# Mutating a minibinder against 2-amino-4-hydroxy-6-hydroxymethyldihydropteridine pyrophosphokinase

The target was bacterial 2-amino-4-hydroxy-6-hydroxymethyldihydropteridine pyrophosphokinase.

Target sequence: MDNPQTQIKTAIDDIAQLAQTTLVQTSSLYKSPPMGPQDQPDYINAVVSVDTHLSAHALLDALQAIEQSHGRIRKRHWGERTLDLDILLFADQVINDERLNVPHPGISDRPFVLYPLAEIAPDLNIPQRGNIKQLQKTCPPEGLDKVENSAL

Starting binder: QHRRFRVFLILILFIFDLKKMNINKYPPDVRRAMEAVIESGEGAYRNLAEIARRYYRRLLYGDDRYFRQHQ

Predicted structure:
């Protein structure tokens, strides 16, 4: 029953239902080219924005609970799927501790992060990294595919 | 009332086809971890998928201990 797009949509719904949190925007789904030892797409991803009253660490705790609930639900006889939820930006804050690094270290160098983020926040200035349009100029979208008709 | 923060999140769904997995194509440290799970006879292929996930996060974000060392 669960195709990967449905699973991501369910995870977005779980985020929308978090305490003190409101879903604001959702990017399209994206597929990234194969990496590592396999010759097929290894992952599908999206970026969302929320408004929250939670602290960064309380939000991280809630996201990790969502990740774990998707692990339990997936005791199925089909292939393995693993959901990661990461914080890219938390307002204008710079956070660097043992649990959390914000802005996310991969935010400016990974097309599968940068391009969905730019889709929903095209004028964003990223702390310590600069304007998102300028970052896109030095991060080509090489092989990244937007999934057509995946608007959420 | 407390402040409201605009936050951006990424959701990544990793999809593993364990039937196509070739452990010999992974780096030696990753392969040794996979071999240990197989040799132990635990049979929980979730453990193999978790090892592969950590490797793919290393490729995506560098050393994942830097980003998620307490997870």
């Amino acid at each position: 029953m669960d195709n990967p797009q449905t699973q991501i949509k369910t995870a977005i719904d779980d985020i929308a239902q978090l305490a003190q949190t409101t879903l604001v925007q959702t990017s399209s789904l994206y597929k990234s080219p194969p990496m590592g030892p396999q010759d097929q797409p290894d992952y599908i991803n999206a970026v969302v924005s929320v408004d929250t009253h939670l602290s960064a660490h309380a939000l991280l705790d809630a996201l990790q609970a969502i990740e774990q609930s998707h692990g339990r639900i997936r005791k199925r006889h089909w292939g393995e799927r693993t959901l990661d939820l990461d914080i890219l930006l938390f307002a204008d804050q710079v956070i660097n501790d043992e649990r959390l690094n914000v802005p996310h270290p991969g935010i400016s160098d990974r097309p599968f992060v940068l391009y969905p983020l730019a889709e929903i926040a095209p004028d964003l200035n990223i702390p310590q990294r600069g304007n998102i349009k300028q970052l896109q100029k030095t991060c080509p979208p090489e092989g990244l595919d937007k999934v057509e008709n995946s608007a959420l | 009332q407390h402040r409201r923060f605009r936050v951006f999140l990424i959701l990544i769904l990793f999809i593993f086809d364990l039937k196509k997995m070739n452990i010999n194509k992974y780096p030696p440290d990753v392969r040794r971890a996979m071999e240990a799970v197989i040799e132990s006879g635990e049979g929980a292929y979730r453990n193999l998928a978790e090892i592969a996930r950590r490797y793919y996060r290393r490729l995506l974000y560098g050393d994942d201990r830097y980003f998620r060392q307490h997870q």

All structures and binding outcomes here were predicted by computation, and none was measured.

## Round 1: arginine in place of Tyr45 and Phe67

Both helical binder residues became arginine. Tyr45 had grazed target Glu80, and Phe67 target Asn101 and Pro105. Predicted affinity held level. Arg45 reached target Trp78 and Arg67 found no lasting partner, suggesting that neither aromatic ring had contributed much.

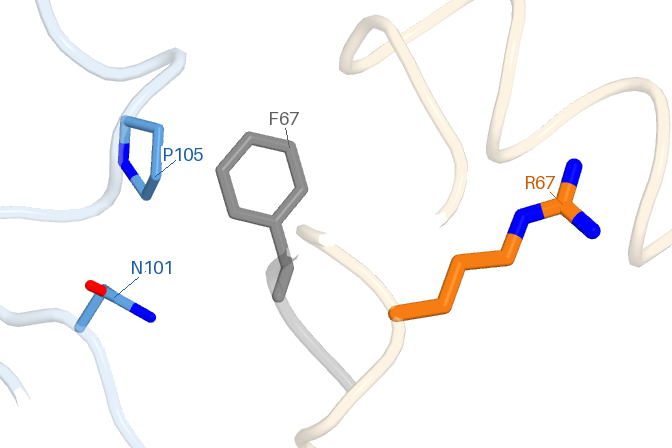
Arginine (orange) in place of Phe67 (gray), with target Asn101 and Pro105 (blue). Only one of the repeated predictions is pictured each time, with dashes for its possible hydrogen bonds; the text counts only contacts that most of the models share.

## Round 2: isoleucine in place of Leu60

The binder's Leu60 had touched target Met35, Tyr43 and Phe112, its backbone hydrogen-bonding to Arg110. With isoleucine, the modelled interface was no better or worse. The target's Arg110 and Phe112 remained partners, and new binder contacts near target Asp39 may have offset the losses.

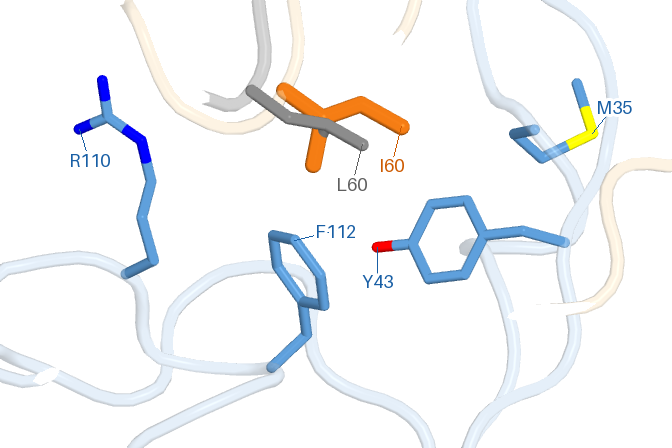
Isoleucine in place of Leu60, with target Met35, Tyr43, Arg110 and Phe112.

## Round 3: leucine in place of Val7

Val7, on the binder's strand, had paired backbones with target Val50 and touched Leu59 and Phe90. The mutation left predicted affinity unchanged. Leucine kept these contacts and added target Thr52, so the site apparently accepted either aliphatic residue.

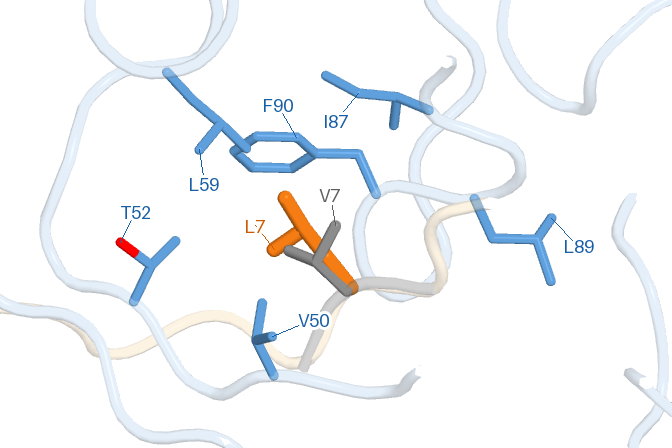
Leucine in place of Val7, with target Val50, Thr52, Leu59 and Phe90.

## Round 4: isoleucine in place of Phe14, methionine in place of Gln69

Binder Phe14 had lain against target Tyr43, Thr82 and Asp84, while Gln69 had no regular partner. The pair came out even in the prediction. Ile14 touched target Pro41 and Tyr43 and kept the backbone bond to Thr82, perhaps the more important feature. Met69 stayed unengaged.

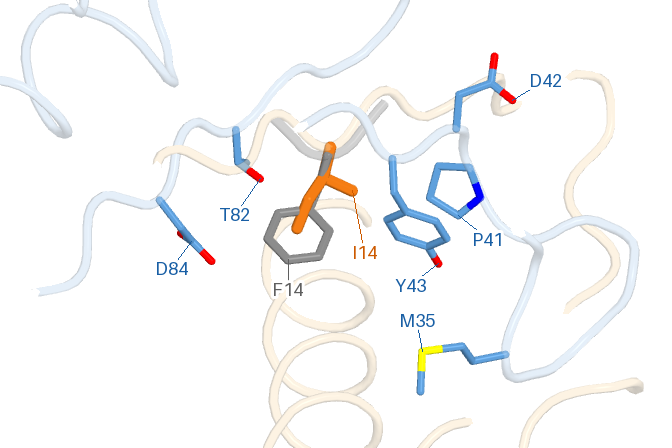
Isoleucine in place of Phe14, with target Pro41, Tyr43, Thr82 and Asp84.

## Round 5: alanine in place of Ile15

The binder's Ile15 had contacted target Pro4 and Ile44 and paired backbones with Asp42. Alanine was expected to bind about as well. It only brushed target Pro41, Glu80 and Arg81, implying that the original contacts were dispensable.

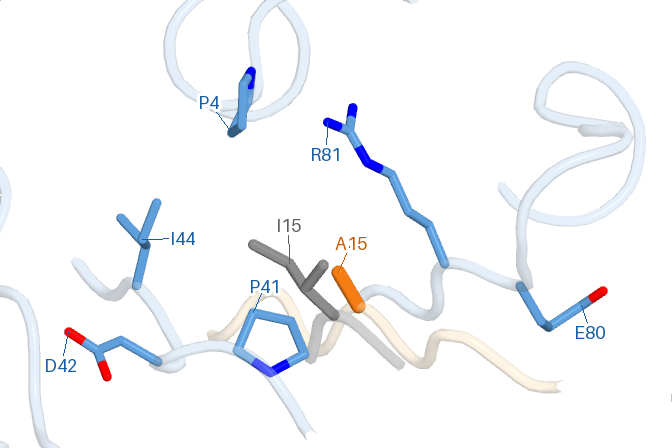
Alanine in place of Ile15, with target Pro4, Pro41, Asp42 and Ile44.

## Round 6: serine in place of Tyr56, asparagine in place of Arg57

In the binder's second helix, Tyr56 had skimmed target Met35 and Gln38, and Arg57 had formed salt bridges with Asp84 and Asp86. Predicted affinity hardly moved. Both replacements made only faint contact, and the bridges vanished, as did binder Tyr61's hydrogen bond to target Asp86. The contacts did not explain this tolerance.

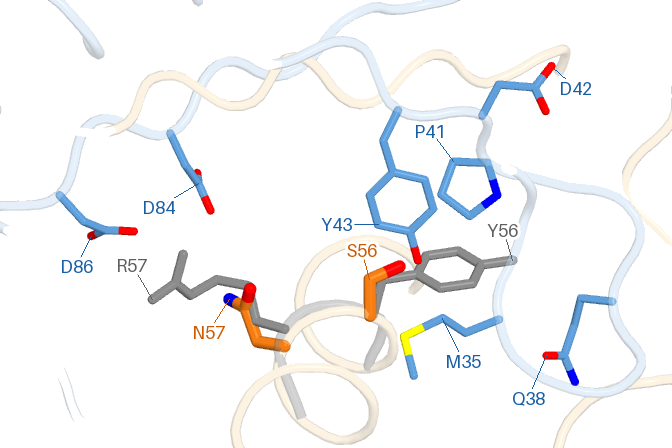
Serine and asparagine in place of Tyr56 and Arg57, with target Met35, Gln38, Asp84 and Asp86.

## Round 7: tyrosine in place of Phe8, glutamine in place of Phe16

Binder Phe8 had nestled among target Ser49, Leu89, Leu117, Ile120, Ala121 and Leu124, while Phe16 had paired backbones with Glu80. The design tied with the start in the prediction. Both replacements preserved those contacts, probably because tyrosine retained the ring and backbone pairing needed no particular side chain.

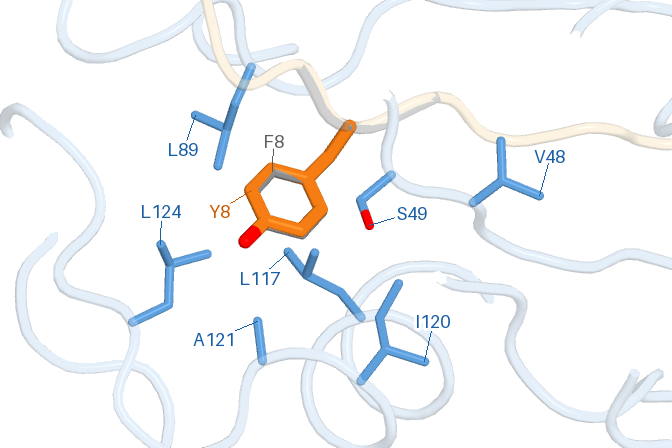
Tyrosine in place of Phe8, with target Leu89, Leu117, Ile120 and Leu124.

## Round 8: tyrosine in place of Phe8, phenylalanine in place of Tyr45

Binder Phe8, from that largely hydrophobic pocket, gained a hydroxyl, and Tyr45, which had grazed target Glu80, lost one. The modelled interface neither improved nor deteriorated. Tyr8 again kept its contacts and Phe45 met target Trp78; neither hydroxyl seemed decisive.

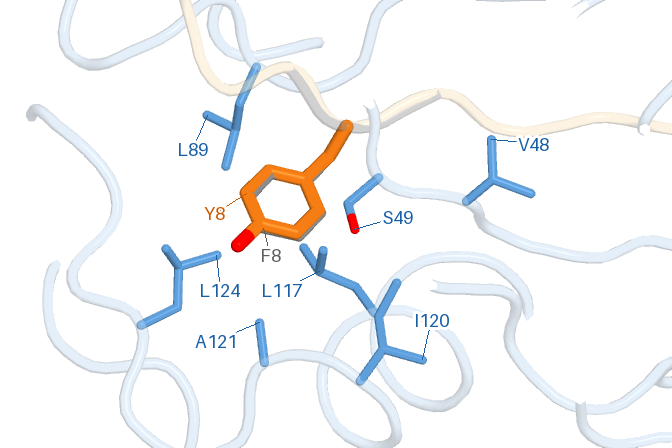
Tyrosine in place of Phe8, with target Ser49, Leu89, Ala121 and Leu124.

## Round 9: tyrosine in place of Arg3

Arg3, in the binder's opening loop, had hydrogen-bonded to target His53 through its backbone. Tyrosine made no difference to predicted affinity. The bond persisted, presumably because it did not involve the side chain.

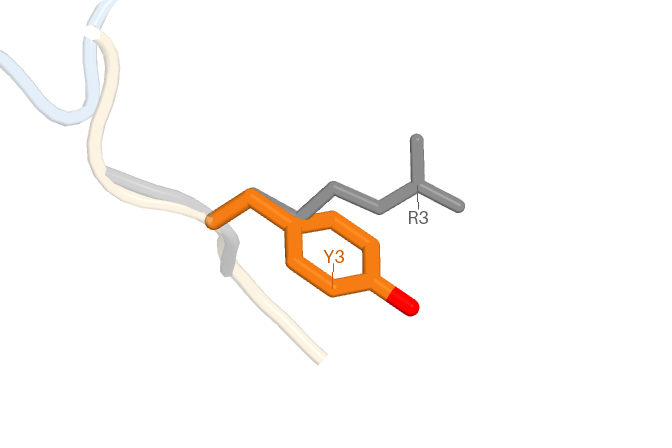
Tyrosine in place of Arg3, with no target residue near enough to be drawn.

## Round 10: proline in place of Ile15

The starting binder was still the best design so far, with its Ile15 against target Pro4 and Ile44 and backbone-bonded to Asp42. With proline, predicted affinity rose, and the mutation was kept.

Pro15 gave up that bond and settled against target Pro41, Asp42, Tyr43 and Arg81. Binder Asn22 gained a backbone hydrogen bond to target Asp39, and binder Tyr55 met target Pro37. Since alanine had been neutral, removing isoleucine was probably not enough. Proline's ring restricts the backbone and may have shaped the strand's end to suit this target loop.

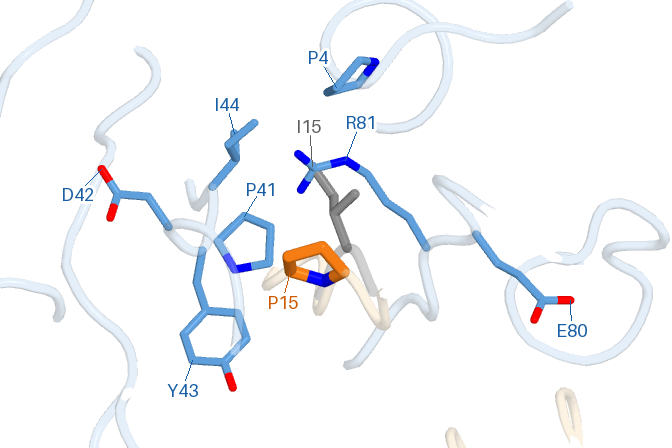
Proline in place of Ile15, with target Pro41, Asp42, Tyr43 and Arg81.

## Round 11: leucine in place of Ile10, glutamine in place of Tyr56, phenylalanine in place of Tyr61

In the Pro15 binder, Ile10 had touched target Asn45, Val47, Asp86, Leu88, Phe112 and Val113. Binder Tyr56 had leaned on target Tyr43, and binder Tyr61 had hydrogen-bonded to target Asp86 beside His104 and Pro105. The triple mutant came out ahead in the prediction and became the best design so far.

Leu10 lost target Val47 and Phe112 but kept its backbone pairing with Asp86. Gln56 touched target Pro34 and hydrogen-bonded to the Met35 backbone. Phe61, lacking the hydroxyl, lay against target His104, Gly106 and Phe112. A polar partner for the loop backbone or better aromatic packing could have helped, but no mutation was tested alone.

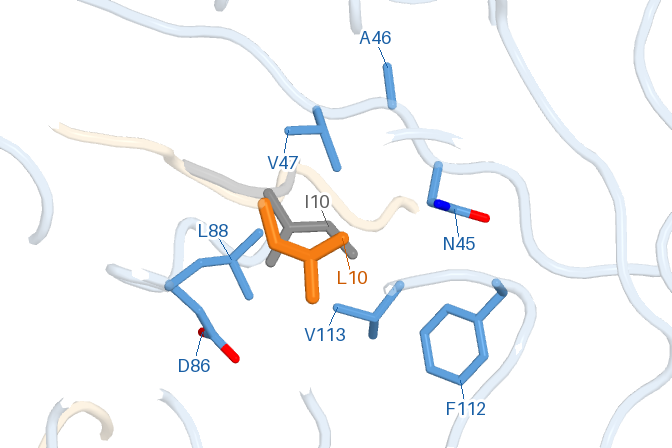
Leucine in place of Ile10, with target Asn45, Asp86, Leu88 and Val113.

## Round 12: threonine in place of Phe16, phenylalanine in place of Arg68

Binder Phe16 had by now touched target Gln40 as well as pairing with Glu80, and Arg68 had rested on Glu98 and Arg99. Predicted affinity stayed where it was. Thr16 only skimmed its partners and Phe68 had none, so these contacts appeared expendable.

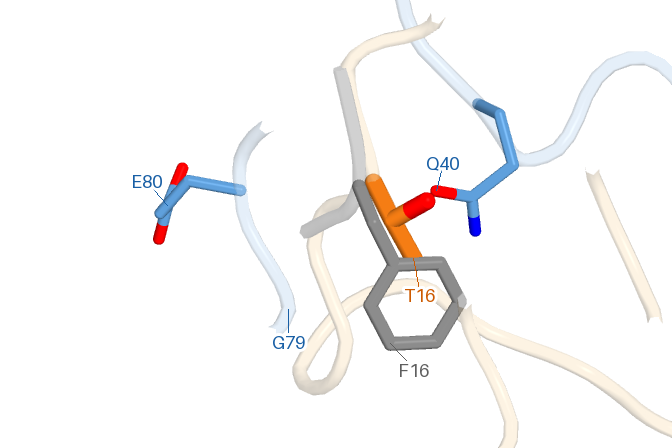
Threonine in place of Phe16, with target Gln40, Gly79 and Glu80.

## Round 13: leucine in place of Lys25, glutamate in place of Tyr45

The binder's loop residue Lys25 had touched target Pro37, while Tyr45 had brushed Gly79 and Glu80. This design was expected to be a stronger binder, and both mutations were retained.

Leu25 contacted target Pro37 and Asp39, and Glu45 lay against target Glu80. Leucine may have offered the proline ring a better nonpolar surface, whereas two neighbouring glutamates suggested no obvious benefit. Their contributions could not be separated.

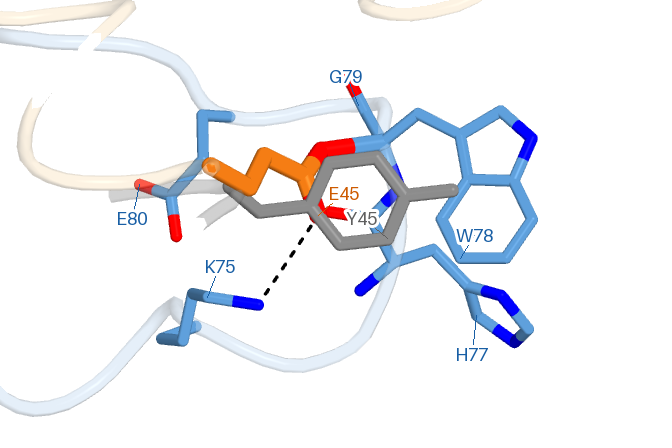
Glutamate in place of Tyr45, with target Lys75, Trp78, Gly79 and Glu80.

## Round 14: arginine in place of Gln69

In the best design so far, Gln69 had made a backbone hydrogen bond to target Gln64. Arginine drew level in the prediction. It held no lasting contact, though new hydrogen bonds from binder Gln56 to target Tyr43 and binder Arg65 to target Glu98 may have compensated.

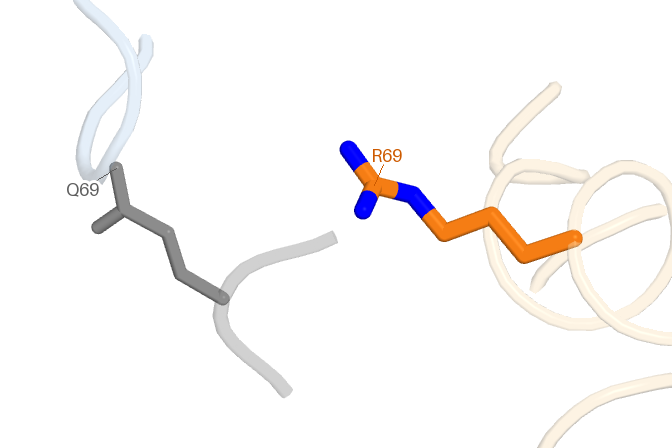
Arginine in place of Gln69, with the old binder overlaid on the new pose and no target residue near enough to be drawn.

## Round 15: leucine in place of Met21

Binder Met21 had only fringed target Asp39 and Gln40. The modelled interface was as good with leucine, which sat just as loosely, probably too peripheral to matter.

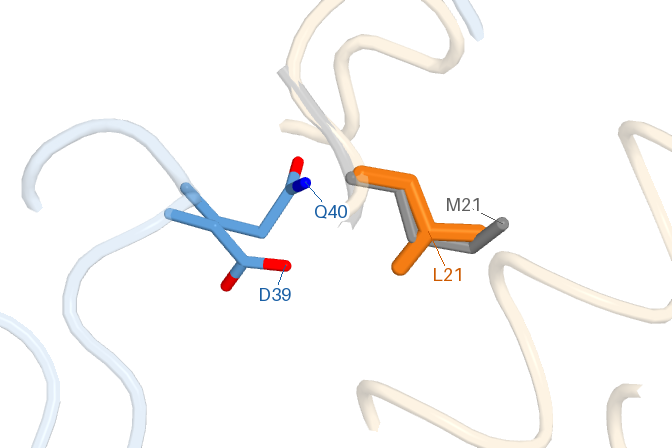
Leucine in place of Met21, with target Asp39 and Gln40.

## Round 16: arginine in place of Lys19

Lys19, in the same binder loop, had lacked a consistent partner. Predicted affinity neither rose nor fell. Arginine reached target Trp78, a contact that seemed to offer little, as in rounds 1 and 8.

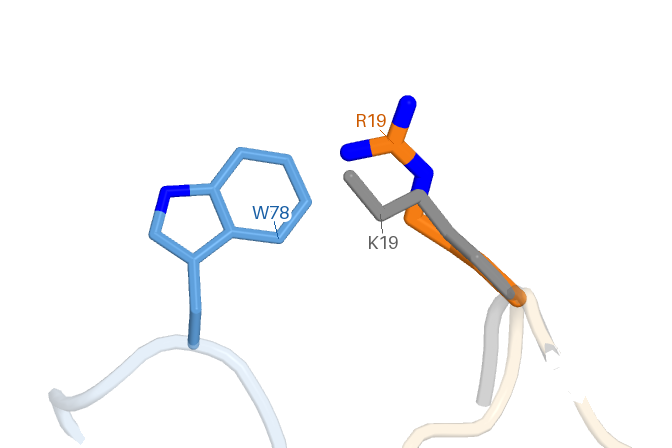
Arginine in place of Lys19, with target Trp78.

## Round 17: glycine in place of Lys20

Binder Lys20 had lightly touched target Asp39, Gln40 and Pro41. Glycine matched it in the prediction. It still brushed the first two, suggesting that the lysine's charge had added little.

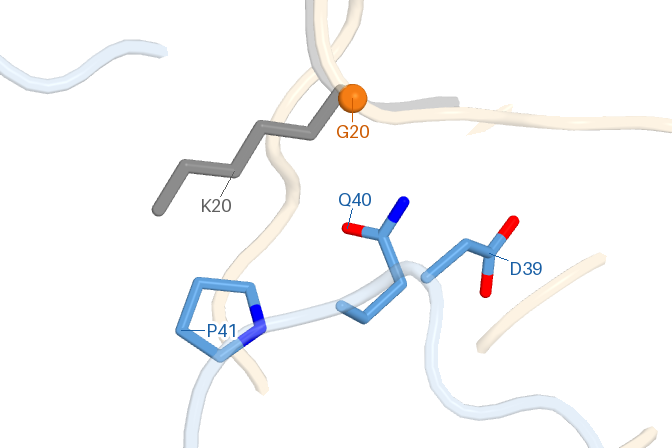
Glycine in place of Lys20, with target Asp39, Gln40 and Pro41.

## Round 18: arginine in place of Phe16

The binder's Phe16 had touched target Gln40 and paired backbones with Glu80. With arginine, the modelled interface deteriorated, and the mutation was dropped.

The backbone bond survived, but the Gln40 contact disappeared, as did those of binder Pro15 with target Asp42 and binder Glu45 with target Glu80. Glutamine and threonine had been tolerated in earlier double mutants, so arginine's length or charge was a likelier cause than loss of the ring.

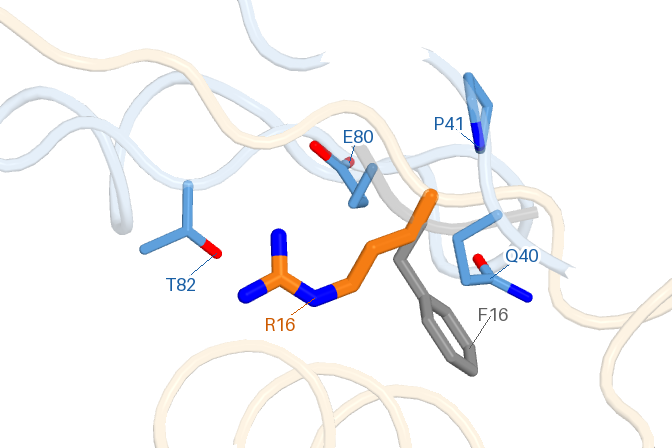
Arginine in place of Phe16, with target Gln40, Pro41, Glu80 and Thr82.

## The final design

The best design overall came from round 13, combining Leu10, Pro15, Leu25, Glu45, Gln56 and Phe61. Its predicted affinity was far above the start's, and its interface was modelled with confidence.

Final binder: QHRRFRVFLLLILFPFDLKKMNINLYPPDVRRAMEAVIESGEGAERNLAEIARRYQRRLLFGDDRYFRQHQ

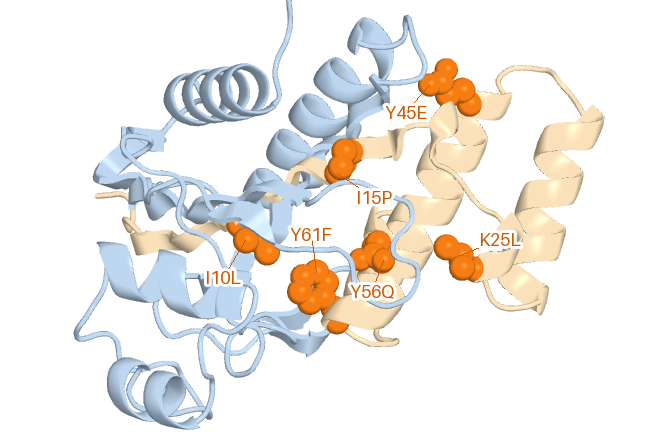
The final complex, with the target pale blue, the binder pale orange and side chains that differ from the start as orange spheres.

## What the target wants from a binder

The predictions favored a hydrophobic strand at binder positions 5 to 14, pairing backbones with target segments 44–52 and 82–91. It carried an aromatic ring at 8, facing target Leu117, Ile120 and Leu124, and aliphatic residues at 7 and 9 to 13, although 9 and 11 to 13 were never varied. Proline was preferred at the strand's end, position 15.

Beyond the strand, the predictions favored engaging the target loop from Pro34 to Asp42. Binder Leu25 and Gln56 did so, while binder Leu60 and Phe61 covered target Phe112. Leu10, Gln56 and Phe61 were supported only as a group, as were Leu25 and Glu45. Binder Arg53 and Arg57 complemented the target's acidic Asp84 and Asp86, though Arg57 was replaceable in the starting design.

Arginine at binder position 16 was the substitution to avoid. Reaching for target Trp78, or changing binder positions 3, 19 to 21 and 67 to 69, brought no predicted gain.